The target is a bacterial protein containing DUF2958, a domain of unknown function, and the sequence here may cover only that domain.

Target: MKLITKEIQKILPPLYAQEDISTAKKMVYAKFFTPWSNWTWYVMEYDPKEKLCFGYVKGFENELGYFSLEELENLKGPHGLTIERDLYFKPCKWSEVV

The binding site combines strand residues (W41, D47, L52, Y66, F67, S68), helix residues (E71, L72) and loop residues (Y16, E19, D20, K49, E50, L75). The binder is a nanobody of 119 residues, numbered sequentially along its chain rather than by an antibody scheme.

Starting binder: QVQLQESGGGLVQAGGSLRLSCAASGITISNSLLAWYRQTPGKQRERIAIIYRSGEINYVDSVKGRFTISRDDAKNTMYLQMNSLIPEDTAVYYCNLLGFPGIRVPEFWGRGTQVTVSS

The two are predicted to dock like this:
Amino acid sequence: MKLITKEIQKILPPLYAQEDISTAKKMVYAKFFTPWSNWTWYVMEYDPKEKLCFGYVKGFENELGYFSLEELENLKGPHGLTIERDLYFKPCKWSEVV
Amino acid sequence: QVQLQESGGGLVQAGGSLRLSCAASGITISNSLLAWYRQTPGKQRERIAIIYRSGEINYVDSVKGRFTISRDDAKNTMYLQMNSLIPEDTAVYYCNLLGFPGIRVPEFWGRGTQVTVSS
């Protein structure tokens, strides 16, 4: 499925736009997840030229980092499942996601 | 293990030129997002030049026309040619690399090289 829609892209800040904001106060604009496991990506910043996200990744290790939108959209899980966008997620501070 | 090593910094008179090099090991630069940053004491570091993976290049206005970013994939090295230097260009210069492909895109920094422009 398309993980970053035109609507989400309009509100996503560019890379480094939140560099001076503490992790707890950084805004999160989208949430992606694997339906077959517990991996979750929270998107804070985006560069459409590189299809590159910055945000928080929950999985084997939980950390801020960069991740590739193109690779997420192309990943195929078991039984033809793919990574999904949480349709009920609303933008909020990282501290409110907990 | 990935390492980025800057070289070519130093002291130069205003109006002069320097060429910075950033040699990469442990990763190839050919499929990477490459940038130069600089930082003066007490200020945020500033991204001054970037080569996108497409080959598109952008500069901040303060260096446009004076600085040229380039890469040599065969030498696994990125460059910054700095011409018409002014005292305001005095800073530590860092190379930056975001390594593709993969879902996780690791970020690497060099240790930095000092550039000092005297009047």

All structures and binding effects here are computed, not measured in a laboratory. Each design makes substitutions in the reference, the best binder so far, which is initially the starting sequence.

## Design 1: the middle of CDR3

In F100Y+G102A+I103R, the outgoing F100 rests on the target's L52, and G102 grazes its S68 and E71. I103 packs against target W41, E71 and L72 and shares a backbone hydrogen bond with S68.

This binder is predicted to underperform the reference by a wide margin, and no reliable pose emerges. Arginine probably suits the largely hydrophobic surroundings of position 103 poorly, though the other substitutions may contribute.

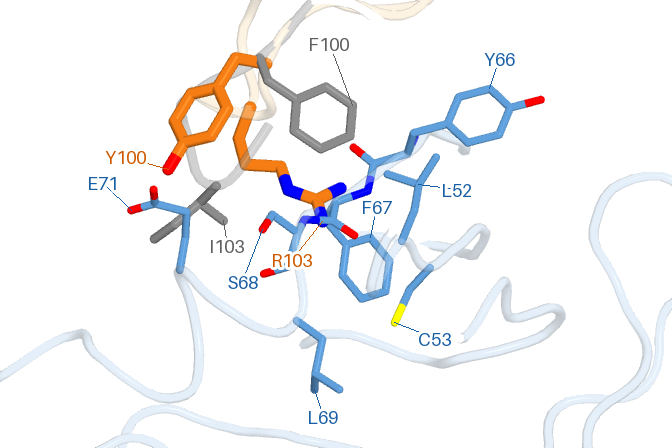
I103R and F100Y overlaid on the reference pose near target L52, Y66, S68 and E71, with old side chains gray, new ones orange and target residues blue. In every panel, a dashed line is a polar contact in that particular model; only those that persist from model to model count as bonds in the text.

## Design 2: CDR2 and position 100

Y52R+S54D+F100W replaces Y52, which lies against the target's K49 and E50, along with S54, which has no lasting contact, and F100, the partner of target L52.

All told, the variant is predicted to bind more weakly. Yet R52 keeps the packing and adds a salt bridge to target D47, while W100 reaches both E50 and L52. D54 makes no steady contact, so the contacts leave the loss unexplained.

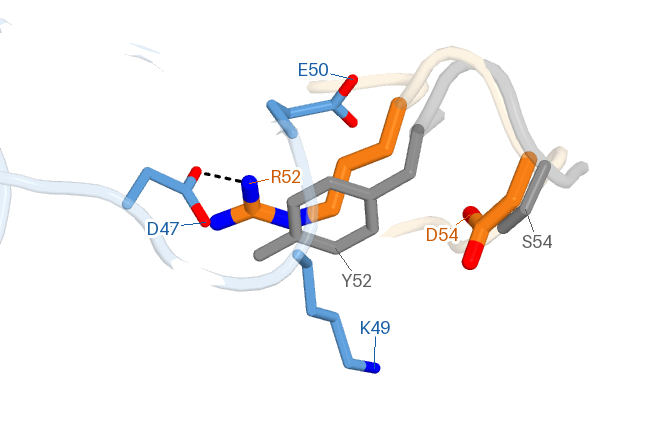
Y52R and S54D with target D47, K49 and E50.

## Design 3: positions 52, 58 and 98

Y52R+N58H+L98R again replaces the tyrosine beside target K49 and E50. N58 only brushes K49, and L98 packs on the target's Y66.

Relative to the reference, predicted binding deteriorates sharply, with no dependable pose. R52 was compatible with a pose in design 2, so suspicion falls on the others, especially the charge replacing a leucine against an aromatic ring.

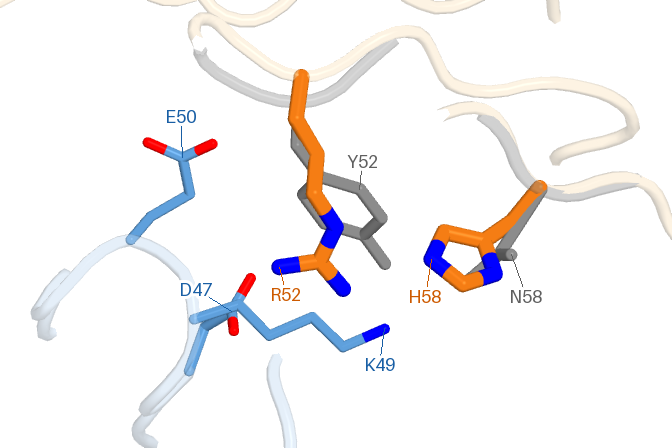
Y52R and N58H overlaid on the reference pose beside target D47, K49 and E50.

## Design 4: along CDR3

F100Y+G102P+R104E changes the phenylalanine on target L52, the glycine near S68 and E71, and R104, which forms a salt bridge with target E63.

With these in place, the target is expected to be engaged far worse, and the binder's placement is uncertain. Proline restricts the backbone and E104 would face a like charge, so either could be responsible.

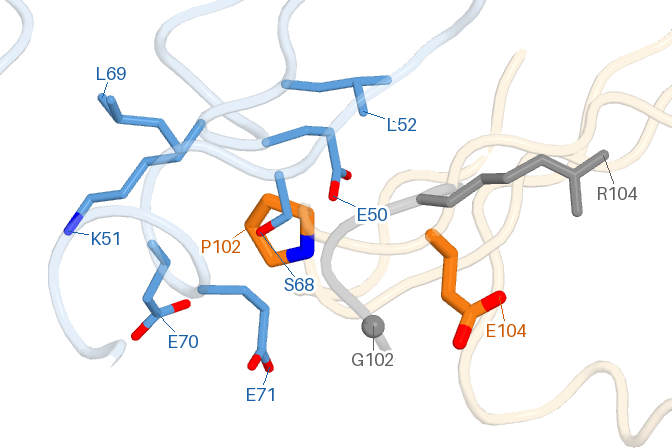
R104E and G102P overlaid on the reference pose near target L52, S68 and E71.

## Design 5: positions 53, 58 and 98

R53W+N58S+L98A removes an arginine that holds the target's E50 through packing, hydrogen bonds and a salt bridge. N58 skims target K49, and L98 leans on Y66.

This binder is predicted to fall far short of the reference and has no convincing pose. Tryptophan cannot pair with a negative charge as arginine does, and alanine probably reaches Y66 less well than leucine.

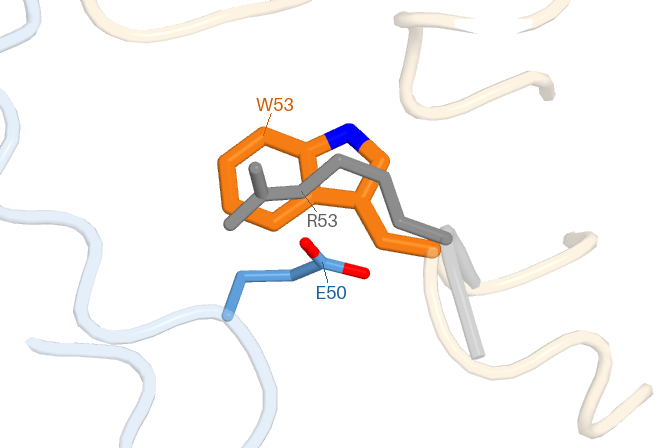
R53W overlaid on the reference pose next to target E50.

## Design 6: positions 56, 103 and 107

In E56K+I103N+E107V, the original E56 forms a salt bridge with target K49, I103 sits against W41, E71 and L72, and E107 touches Y66.

Overall, the variant is predicted to bind much more weakly, without a trustworthy pose. Setting lysine against lysine and making a hydrophobic contact polar are both plausible causes.

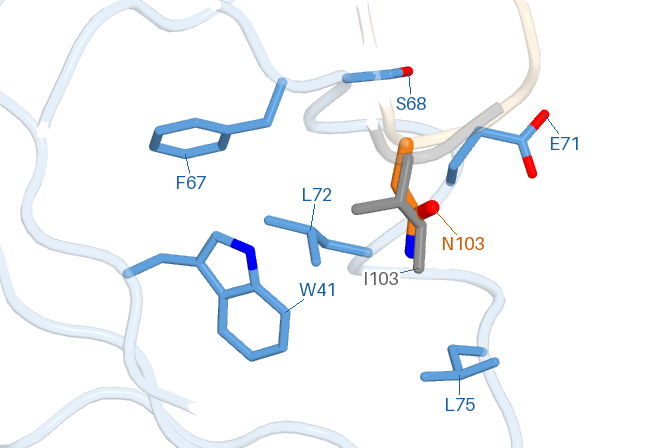
I103N overlaid on the reference pose among target W41, E71, L72 and L75.

## Design 7: positions 52, 58 and 102

Y52N+N58V+G102F alters Y52, which packs on target K49 and E50, and the lightly contacting N58 and G102.

Against the reference, computed binding drops steeply, and the pose is unresolved. Asparagine offers less packing surface than tyrosine, and phenylalanine may not fit where glycine did.

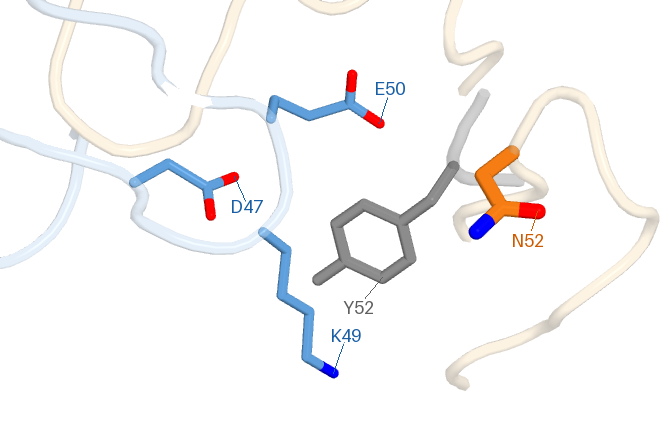
Y52N overlaid on the reference pose beside target D47, K49 and E50.

## Design 8: serines and a threonine

N58S+G102S+R104T replaces N58, at the edge of target K49, G102, close to S68 and E71, and R104, the partner of E63.

With these substitutions, the target is predicted to be held far less well, and no pose is reliable. Threonine cannot form the salt bridge, and even a small side chain at 102 may disturb the loop.

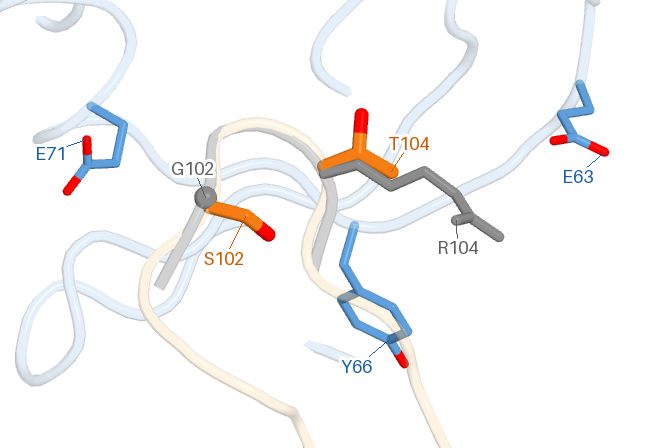
R104T and G102S with target E63, Y66 and E71.

## Design 9: positions 56, 98 and 102

E56D+L98F+G102V shortens the acid paired with target K49, enlarges the residue on Y66 and adds a branched side chain near S68 and E71.

This binder is expected to trail the reference badly, and it finds no clear pose. Charge and hydrophobic character are broadly conserved, which suggests that shape or backbone freedom matters.

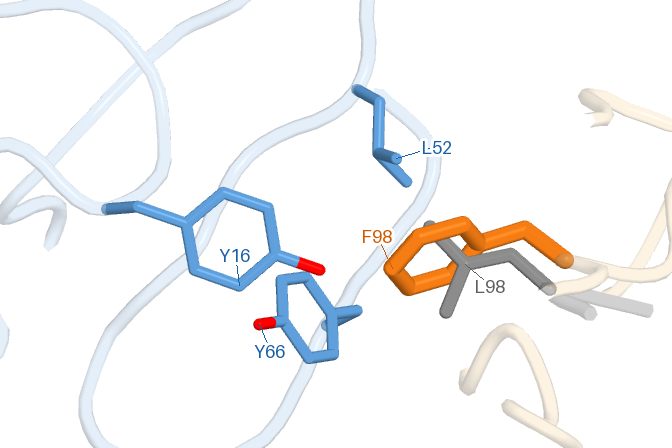
L98F with target Y16, L52 and Y66.

## Design 10: polar residues in CDR3

L98D+G102S+V105N changes L98 on target Y66, the glycine near S68, and V105. That valine packs against the target's L52, Y66, F67 and S68, with a backbone hydrogen bond to Y66.

Taken together, the variant is predicted to bind far more weakly, again with no credible pose. Polar groups are probably costly to bury on this surface. Every design replacing G102 has also lost its pose, although none changes it alone.

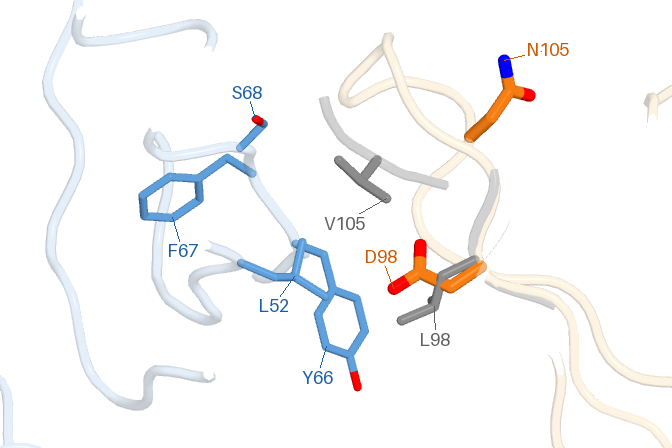
V105N and L98D overlaid on the reference pose against target L52, Y66, F67 and S68.

## Design 11: positions 52, 99 and 100

Y52R+G99A+F100W revisits Y52, on target K49 and E50, and F100, on target L52. G99 has no steady contact.

Relative to the reference, predicted binding improves, and this design becomes the new reference. R52 forms salt bridges with target D47 and E50, which probably offset the nearby positive charge of K49. W100 spans E50 and L52.

Design 2 shares both substitutions, so the difference lies in having G99A rather than S54D. Neither position contacts the target steadily. Alanine may stiffen CDR3, or aspartate may be unwelcome near an acidic patch.

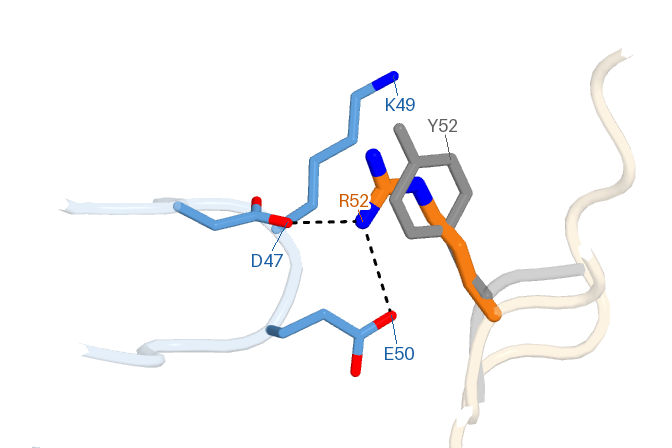
Y52R with target D47, K49 and E50.

## Design 12: positions 57, 58 and 101

I57A+N58E+P101F changes residues that have no steady target contact in the new reference.

With these in place, the target is predicted to be engaged far better, and all are carried into the next reference. E58 forms a salt bridge with target K49, joining the binder's E56. In the framework, R47 now packs on target Y16, while Y37 loses its hydrogen bond to it. The added charge pair is the most visible explanation, but A57 and F101, though lacking steady contacts, could help by reshaping their loops.

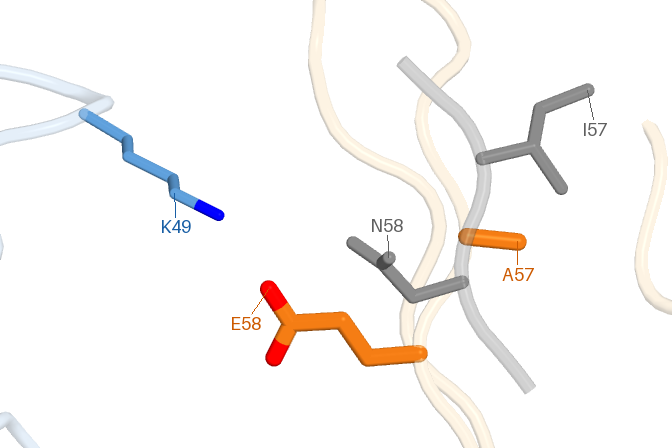
N58E and I57A with target K49.

## Design 13: positions 100, 103 and 105

W100K+I103T+V105Y replaces W100, on target E50 and L52, I103, against W41, E71 and L72, and V105, on L52 and Y66 through S68.

This binder is predicted to perform far below the reference. K100 leaves its old partners for a salt bridge with target E71, and the binder's R104 pairs with E63. T103 loses target W41 and Y105 loses F67, although their backbone hydrogen bonds survive. The new charge pairs apparently cannot make up for lost hydrophobic packing.

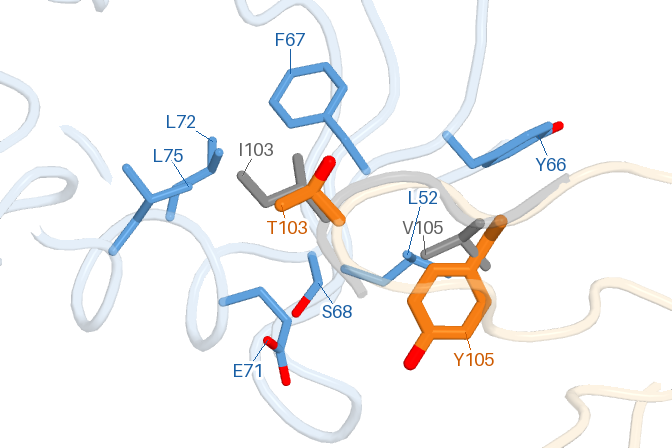
I103T and V105Y with target L52, Y66, F67, S68 and L72.

## Design 14: the aliphatic residues of CDR3

L98V+I103M+V105S changes L98 on target Y66, I103 beside W41 and L72, and V105 across L52 and Y66 through S68.

All told, the variant is expected to bind much more weakly. V98 still touches target Y66, but S105 keeps only that partner. M103 reaches target W39 and L75, exchanging its backbone hydrogen bond to S68 for one to W41. Despite some gains elsewhere, the binder's R52 and E58 lose their salt bridges to E50 and K49. A poorer fit in CDR3 may shift the whole binder.

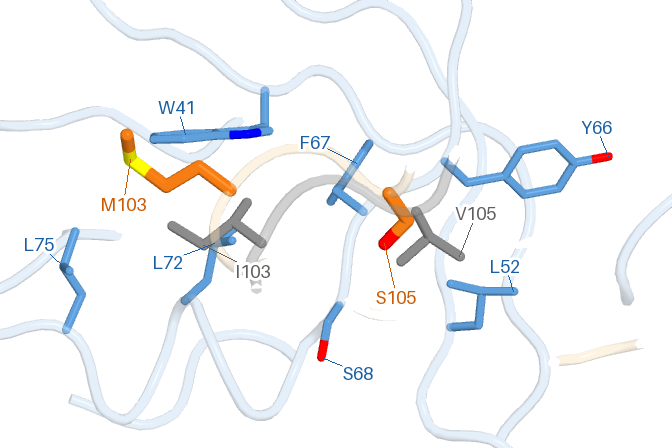
I103M and V105S with target W41, Y66, S68, L72 and L75.

## Design 15: positions 30, 100 and 106

S30R+W100F+P106D restores phenylalanine where tryptophan covers target E50 and L52. Neither S30, in CDR1, nor P106 has a lasting contact.

Compared with the reference, modelled binding deteriorates greatly. F100 touches target L52 and S68 but not E50, while R30 and D106 find no steady partner. The smaller ring may matter, as may losing a proline that could brace the loop beside V105.

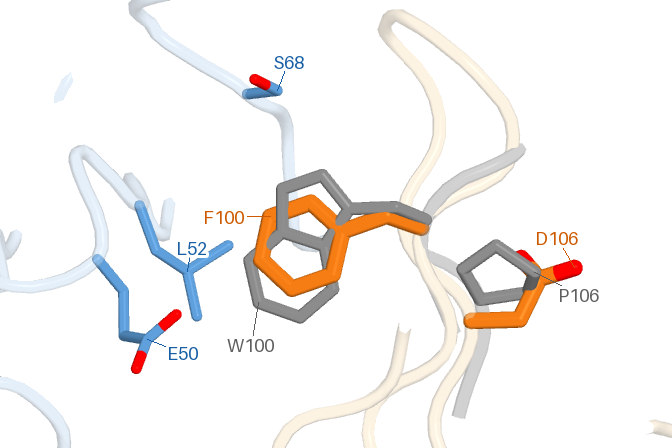
W100F and P106D with target E50, L52 and S68.

## Design 16: positions 52, 101 and 106

R52Y+F101L+P106D removes the arginine bridging target D47 and E50, plus F101 and P106, neither in steady contact.

With these changes, the target is predicted to be bound far worse. Y52 packs on target K49 and E50 but cannot form salt bridges. The binder's R47 leaves Y16 and V105 leaves S68, although W100 gains a hydrogen bond to S68 and R53 packs on E50. Lost charge pairing is a likely cause, but P106D, shared with design 15, is also suspect.

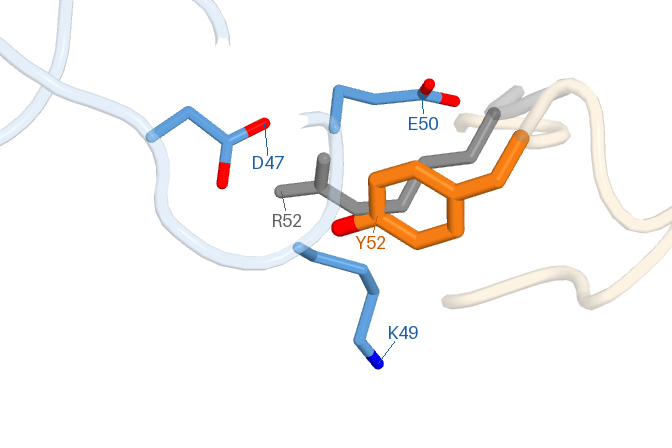
R52Y with target D47, K49 and E50.

## What this target wants

The best binder is design 12, carrying Y52R+I57A+N58E+G99A+F100W+P101F. It is predicted to bind far better than the start, with a confidently modelled interface.

Final binder: QVQLQESGGGLVQAGGSLRLSCAASGITISNSLLAWYRQTPGKQRERIAIIRRSGEAEYVDSVKGRFTISRDDAKNTMYLQMNSLIPEDTAVYYCNLLAWFGIRVPEFWGRGTQVTVSS

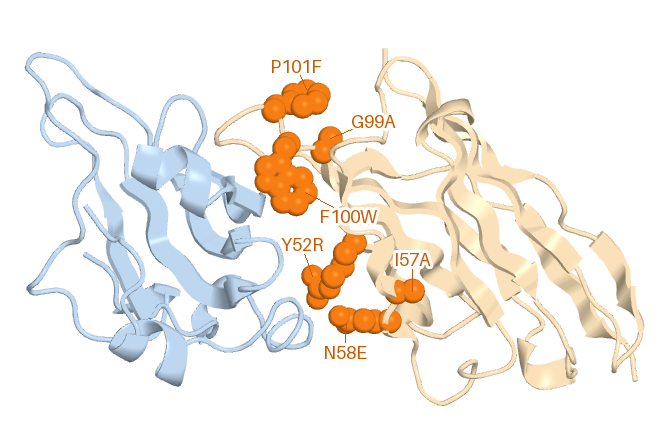
The final complex, with the target pale blue, the binder pale orange and side chains that differ from the start as orange spheres.

The predictions favor complementary charges in CDR2: arginine at 52 for target D47 and E50, arginine at 53 for E50, and glutamates at 56 and 58 for K49. The binder's L33 adds packing on E50, and its framework R47 meets target Y16 and E19.

In CDR3, they favor closely fitting hydrophobic side chains: leucine at 98 on target Y66, tryptophan at 100 over E50 and L52, isoleucine at 103 against W41 and L72, and valine at 105 on L52, Y66 and F67. Backbone hydrogen bonds from 103 and 105 tie the loop to target S68 and Y66.

Because substitutions always came in groups, individual credit remains an inference. Still, the predictions argue against polar, charged or differently shaped residues at 98, 103 and 105, against reversing the charge at 56 or 104, and against replacing G102 or P106, which may shape the loop despite having little or no target contact.